A surface that mixes aromatic rings with charged side chains poses a double problem: a binder must cover the nonpolar patches while offering partners to the polar groups it takes out of water. The site considered here, on a nuclear transport factor 2 family protein from an unclassified Colwellia, is such a surface, and the binder is a nanobody.

Target sequence: MAIYTPNAHVMSGDKKITSDNLAIKKYWTPNKESQWQLISYTVISEELIIEGNMASDIGYYTGDSQYQEGRKREFNGAYVIVWRKIDGVWLIHLDMWNSSK

Starting nanobody: QVQLVESGGGLVQPGGRLRLSCAASGFGFEILSMQWYRQSPGTERELVAAIDDEEGYTDYGDSVKGRFTISRDNAKTTVYLEMNSLKPEDTATYYCSAETPFYNYWGRGTQVTVSS

Structure prediction before any mutation:
Amino acid sequence: MAIYTPNAHVMSGDKKITSDNLAIKKYWTPNKESQWQLISYTVISEELIIEGNMASDIGYYTGDSQYQEGRKREFNGAYVIVWRKIDGVWLIHLDMWNSSK
Amino acid sequence: QVQLVESGGGLVQPGGRLRLSCAASGFGFEILSMQWYRQSPGTERELVAAIDDEEGYTDYGDSVKGRFTISRDNAKTTVYLEMNSLKPEDTATYYCSAETPFYNYWGRGTQVTVSS
Repeated sequence: MAIYTPNAHVMSGDKKITSDNLAIKKYWTPNKESQWQLISYTVISEELIIEGNMASDIGYYTGDSQYQEGRKREFNGAYVIVWRKIDGVWLIHLDMWNSSK
Repeated sequence: QVQLVESGGGLVQPGGRLRLSCAASGFGFEILSMQWYRQSPGTERELVAAIDDEEGYTDYGDSVKGRFTISRDNAKTTVYLEMNSLKPEDTATYYCSAETPFYNYWGRGTQVTVSS
């Protein structure tokens, strides 16, 4: 939550814009009902454009999830992040991603 | 919009059987597995069965192994839970869930009641 602006927006590919801070926090809070655990996550920026107090960041992500203690599965996709600089700190204002598959 | 719609619940006598269905639509992102959970009043939701989206691996909760079977159609749009040898302890609301790397999506649930 500390990395998002107070009025940030998240679009996770479910065709909704999530703007409630508690709901956004849930995306990044471990869920005890999940059977898969994220074990690696890497991003590679394709393009970063900085204009004053805003930045446009697009790129790709890749990661691995593990089912309980067993099998692993790779996942990947693309993202768009719009950053805002507030009080000297860059924060995420828009965060959108979708899967490659 | 992501939609998960369960059906097939109902009232059944001990020893009976039911088949639950979950129709899934609106996913524009990768799904790791489809799952069935259940919850009785006053308890936490528990995993009943899971099936991987691509490889077809299955997993079952200990209390349902050998009695329940999870499967899906060839188009991967419907997931089933075949429930045999039902017991009163199986009474619960059954939820279909889709797990992605980032979030779990849930249906509204369907009630299964096993009662003499």

All structures and binding effects described here are computed, and none is measured. Numbering runs sequentially along each chain, without an antibody scheme. Each candidate is compared with the template, the best design so far.

The first candidate combines F29N in CDR1 with Y103K in CDR3. F29 lies against target G13 and D14, and Y103 against target Y27. The pair ranks higher and becomes the template. N29 hydrogen-bonds to the backbone of target S12, while K103 keeps the Y27 contact. An amide may suit this polar loop better than a phenyl ring, though neither change can be credited alone.

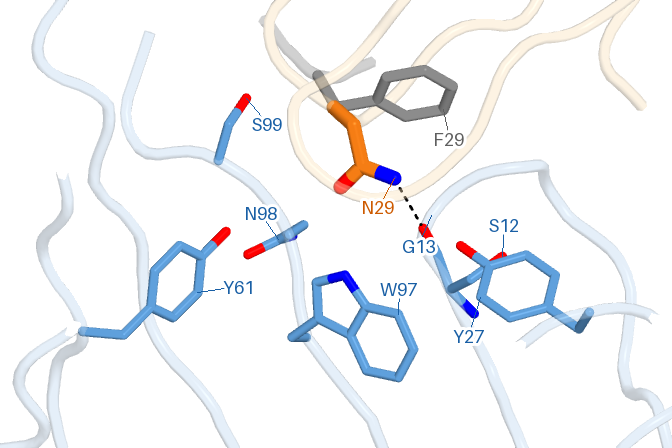
F29N near target S12, G13 and W97, with the old side chain in gray, the new in orange and target residues in blue. Each close-up shows one of several predicted models, with close polar atoms joined by dashes; the discussion ignores those that don't recur across predictions.

Y57F and F102I come together. In CDR2, Y57 rests on target R71; in CDR3, F102 sits among target W28, Y61, F75 and W97. The result is a large predicted loss, with no reliable placement of the nanobody. The missing hydroxyl, the missing ring at 102, or both could be responsible.

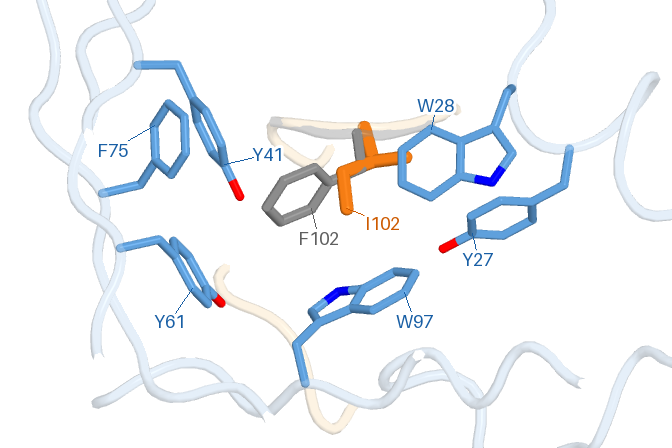
F102I among target W28, Y61, F75 and W97.

A50F enlarges a CDR2 residue that touches target Y67. The ranking hardly moves, and the template stays. The ring reaches target Q35 and W36 as well as Y67, but binder D59 stops packing against Y67, so new contacts may merely replace old ones.

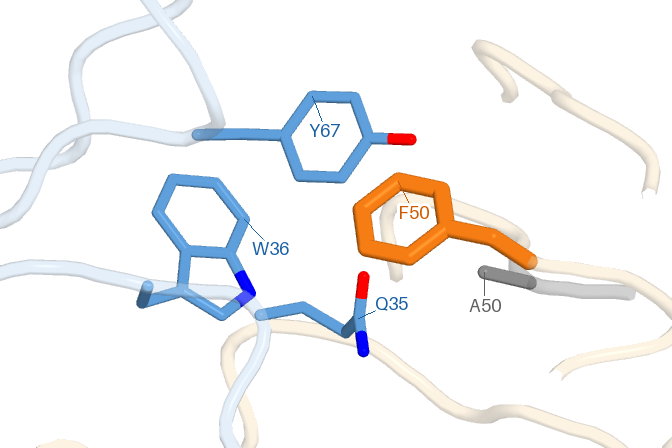
A50F beside target Q35, W36 and Y67.

Y57G removes the side chain that lies against target R71. By the model, this candidate is far less likely to bind, and its position is uncertain. Glycine offers the arginine no surface and may also loosen CDR2.

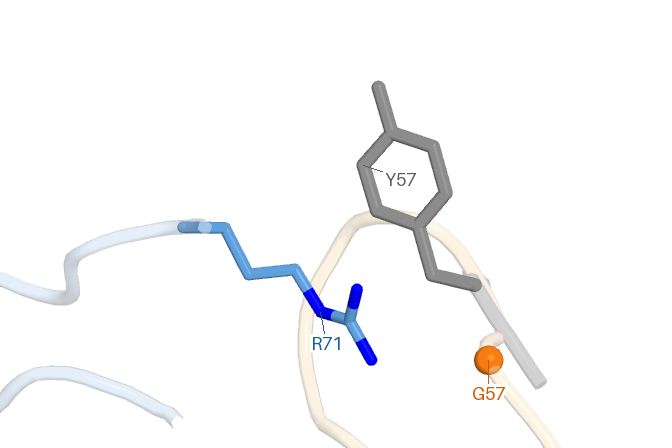
Y57G beside target R71.

D52G deletes a CDR2 carboxylate paired with target R71, while F102L alters the residue in the target's aromatic cluster. The combination is computed to be strongly unfavorable. No dependable complex emerges, and the probable costs of losing a salt bridge and a flat ring cannot be separated.

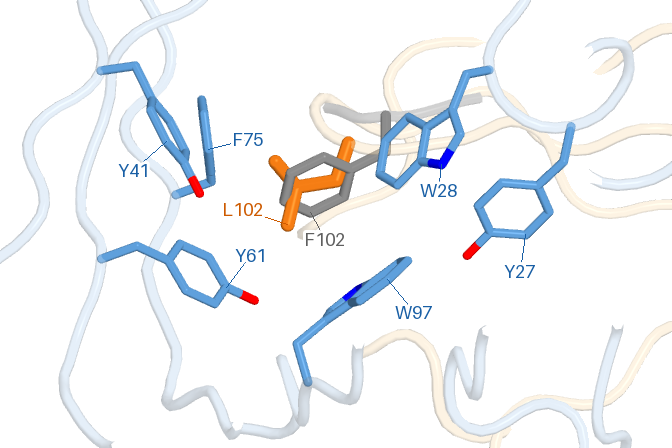
F102L among target W28, Y61, F75 and W97.

L32M changes a CDR1 residue that lies against target W36 and R73 and makes a backbone hydrogen bond with the latter. It is computed to be neutral and is not kept. Methionine preserves these contacts, suggesting that a flexible nonpolar chain of similar size fits equally well.

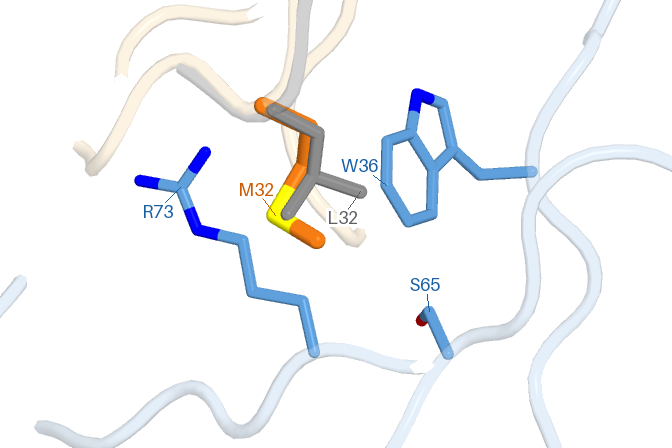
L32M near target W36, S65 and R73.

Y57R puts a positive charge in place of the ring touching target R71. It ranks far lower and yields no trustworthy structure. The arginines may repel, but since glycine also fares badly, loss of the tyrosine is the simpler shared explanation.

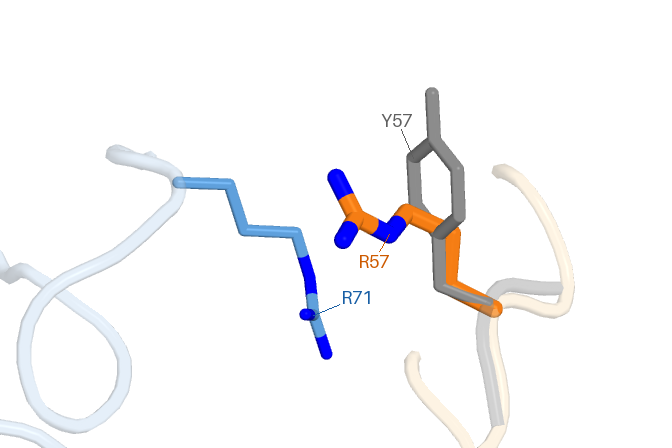
Y57R beside target R71, with the variant laid onto the template's pose.

Y105F removes the hydroxyl from a CDR3 residue in contact with target D14. Neither gain nor loss is predicted, and tyrosine stays. F105 only grazes target D14 and Y27, so the original contact probably contributes little.

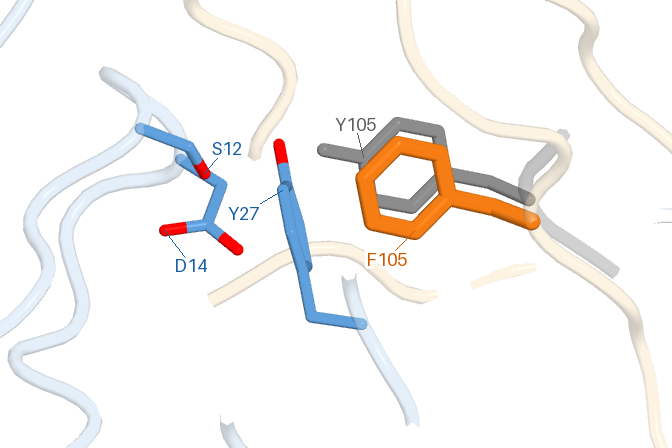
Y105F near target S12, D14 and Y27.

F27Y and L32V both alter CDR1, where F27 just brushes target G13 and L32 meets target W36 and R73. A large predicted loss follows, without a credible binding geometry. Valine may be too short to fill leucine's place, although the added hydroxyl at 27 could also matter.

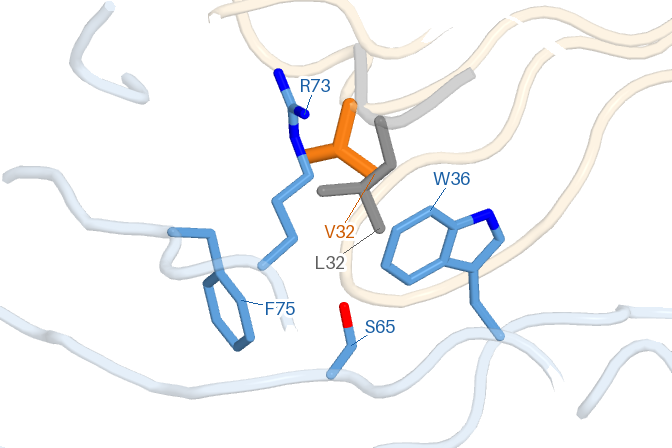
L32V near target W36, R73 and F75.

E99K and F102G both alter CDR3. E99 lies along target S34 and W36 and hydrogen-bonds to the backbone of target Q35 and W36, while F102 occupies the aromatic cluster. The candidate ranks far lower, with its contacts unresolved. Lysine cannot accept those hydrogen bonds and glycine cannot fill the cluster; either defect might suffice.

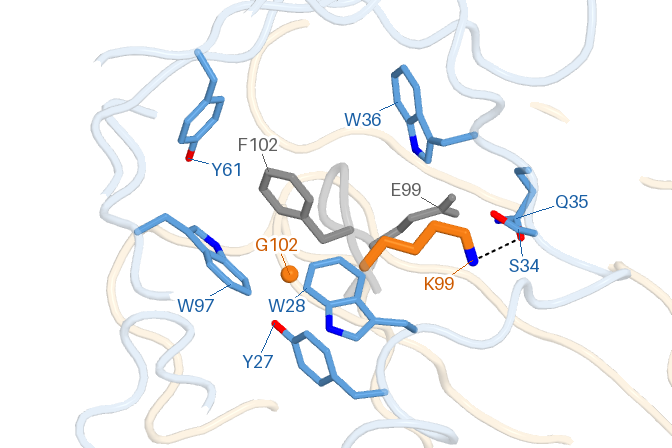
F102G and E99K with target W28, S34, Q35, W36 and W97.

E99D shortens the same acid beside target S34, Q35 and W36. It ranks about level with the template, which keeps glutamate. D99 hydrogen-bonds to target S34 and the Q35 backbone, and in this setting the new S34 bond may offset the one lost to W36.

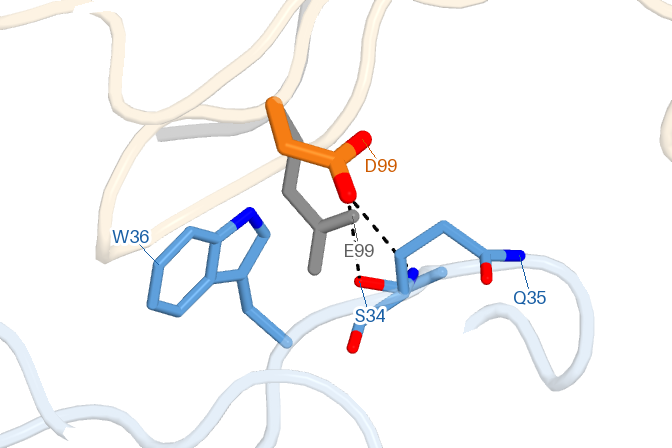
E99D beside target S34, Q35 and W36.

D52Q and E54R replace CDR2 acids, of which D52 pairs with target R71 and E54 with target R73 and K101. The model finds binding much less likely and settles on no clear arrangement. Neutralizing one charge and reversing another plausibly spoils the match to this basic patch, though their shares are unknown.

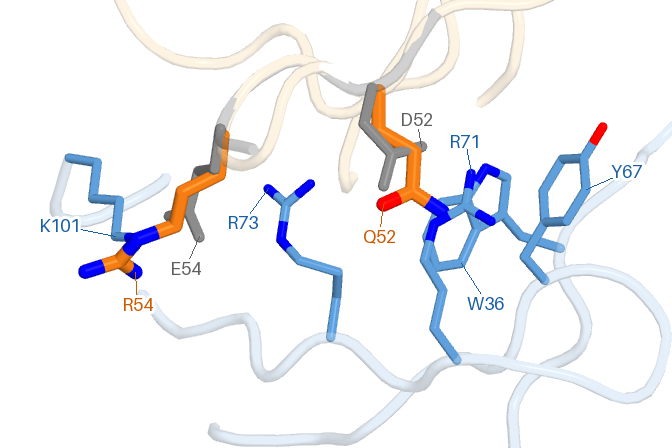
E54R and D52Q near target R71, R73 and K101, with the variant laid onto the template's pose.

F102H, made alone, exchanges the phenyl ring among target W28, Y61, F75 and W97 for an imidazole. It ranks far lower, and the complex is poorly defined. A smaller, polar ring probably suits this nonpolar pocket badly, in keeping with the losses of the other candidates that replace F102.

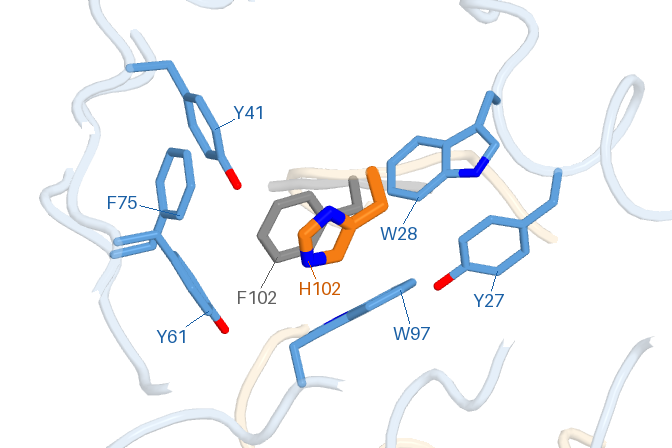
F102H among target W28, Y61, F75 and W97.

G26A adds a methyl group in CDR1, where glycine skims target G13, D14 and K15. The change is computed to be favorable and enters the template. A26 itself makes only glancing contact, while binder N29 now packs against target G13. The contacts explain little, but alanine may restrain the loop in a useful shape.

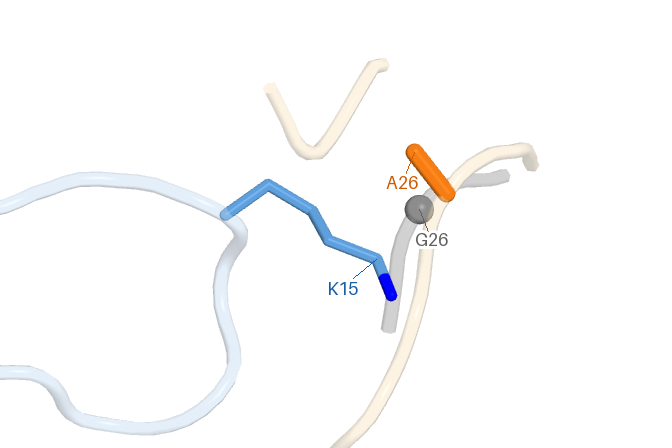
G26A near target K15.

E30W replaces a CDR1 residue that forms a salt bridge with target R73, touches target F75 and K101, and makes a backbone hydrogen bond with target S99. The predicted loss is large, and the nanobody cannot be placed with confidence. Lost charge pairing and the bulk of the indole are both plausible causes.

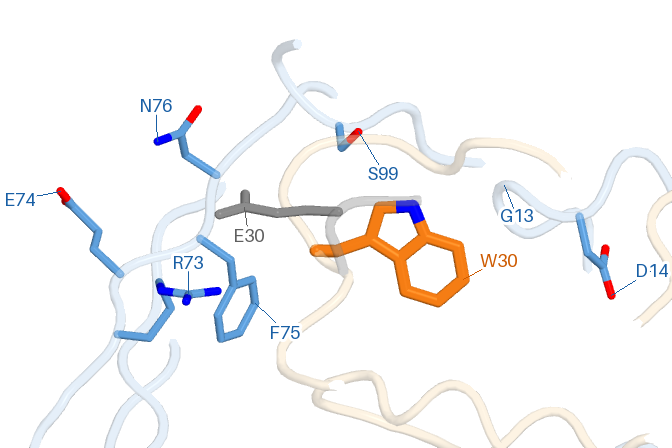
E30W near target R73, F75 and S99.

N104H alters a CDR3 residue that hydrogen-bonds to target S34. It brings a predicted gain and is carried forward. Histidine keeps the hydrogen bond and also lies against S34, so its ring may add close contact without giving up the polar partnership.

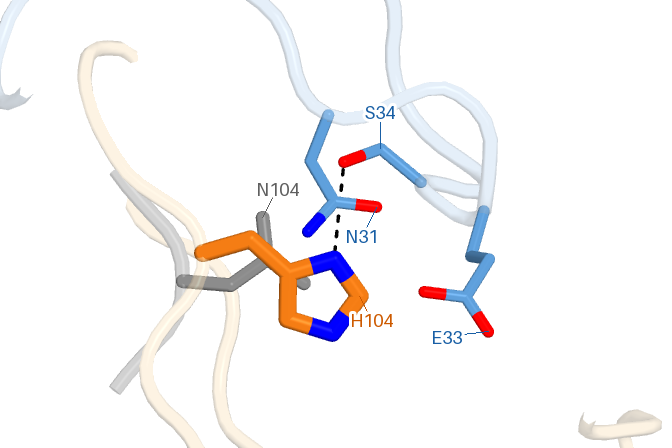
N104H near target N31, E33 and S34.

E99D returns on the template that now carries A26 and H104, where E99 still touches target S34 and W36 and bonds to the backbone of target Q35 and W36. This time it is computed to be strongly unfavorable. D99 again trades the W36 hydrogen bond for one to S34, but although some contacts appear elsewhere, binder G28 and E30 lose backbone hydrogen bonds to target G13 and S99, respectively. The shorter acid may shift the nanobody in a way this template tolerates less well, so a neutral change need not stay neutral in a new background.

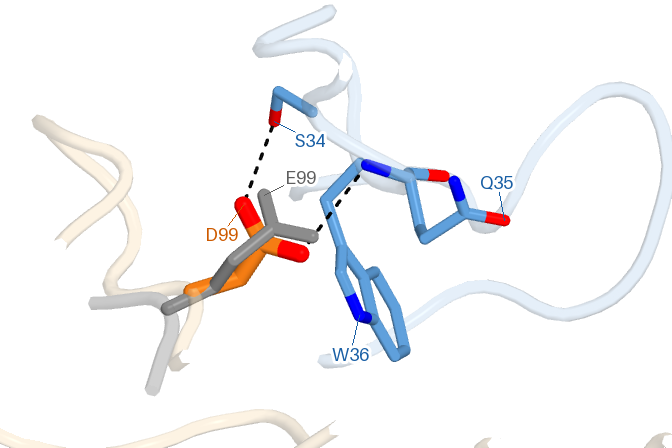
E99D on the later template, beside target S34, Q35 and W36.

L32W enlarges the residue against target W36 and R73, while H104N restores asparagine beside target S34. The pair is far less likely to bind, by the model, and gives no convincing structure. The reversion presumably surrenders the earlier gain and tryptophan may crowd its neighbors, but neither effect is isolated here.

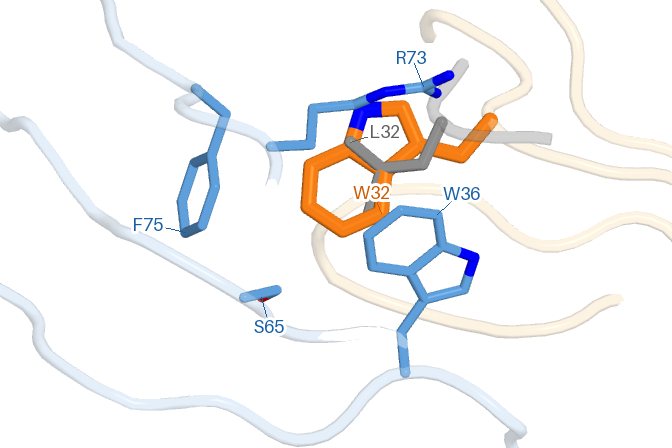
L32W near target W36, R73 and F75.

The best design carries G26A, F29N, Y103K and N104H. It ranks far higher than the starting nanobody, and its interface is predicted with moderate confidence.

Final nanobody: QVQLVESGGGLVQPGGRLRLSCAASAFGNEILSMQWYRQSPGTERELVAAIDDEEGYTDYGDSVKGRFTISRDNAKTTVYLEMNSLKPEDTATYYCSAETPFKHYWGRGTQVTVSS

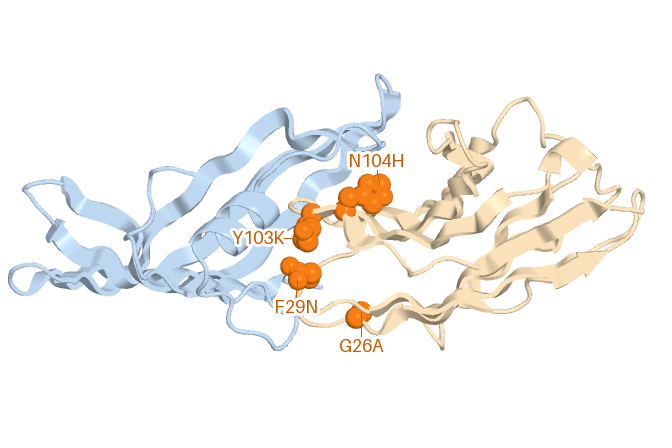
The final complex, with the target in pale blue, the binder in pale orange and the side chains that differ from the start as orange spheres.

The predictions favor a binder that covers the target's rings and answers its charges. Phenylalanine at 102 fills the pocket of target W28, Y41, Y61, F75 and W97, tyrosine at 57 lies against target R71, and a medium-sized nonpolar chain at 32, leucine or methionine, meets target W36 and R73. Acids at binder positions 30, 52, 53 and 54 face the basic patch of target R71, R73 and K101, while glutamate at 99 reaches the backbone of target Q35 and W36 and is a safer choice than aspartate.

The predicted gains come from around this core: alanine at 26, histidine at 104, and asparagine at 29 together with lysine at 103. The model disfavors removing the ring at 57, putting a polar ring at 102 or replacing the acid at 30 with a bulky aromatic. On the less direct evidence of paired changes, it also disfavors aliphatic residues or glycine at 102, a smaller or much larger residue at 32, and neutral or positive replacements for the acids at 52, 54 and 99.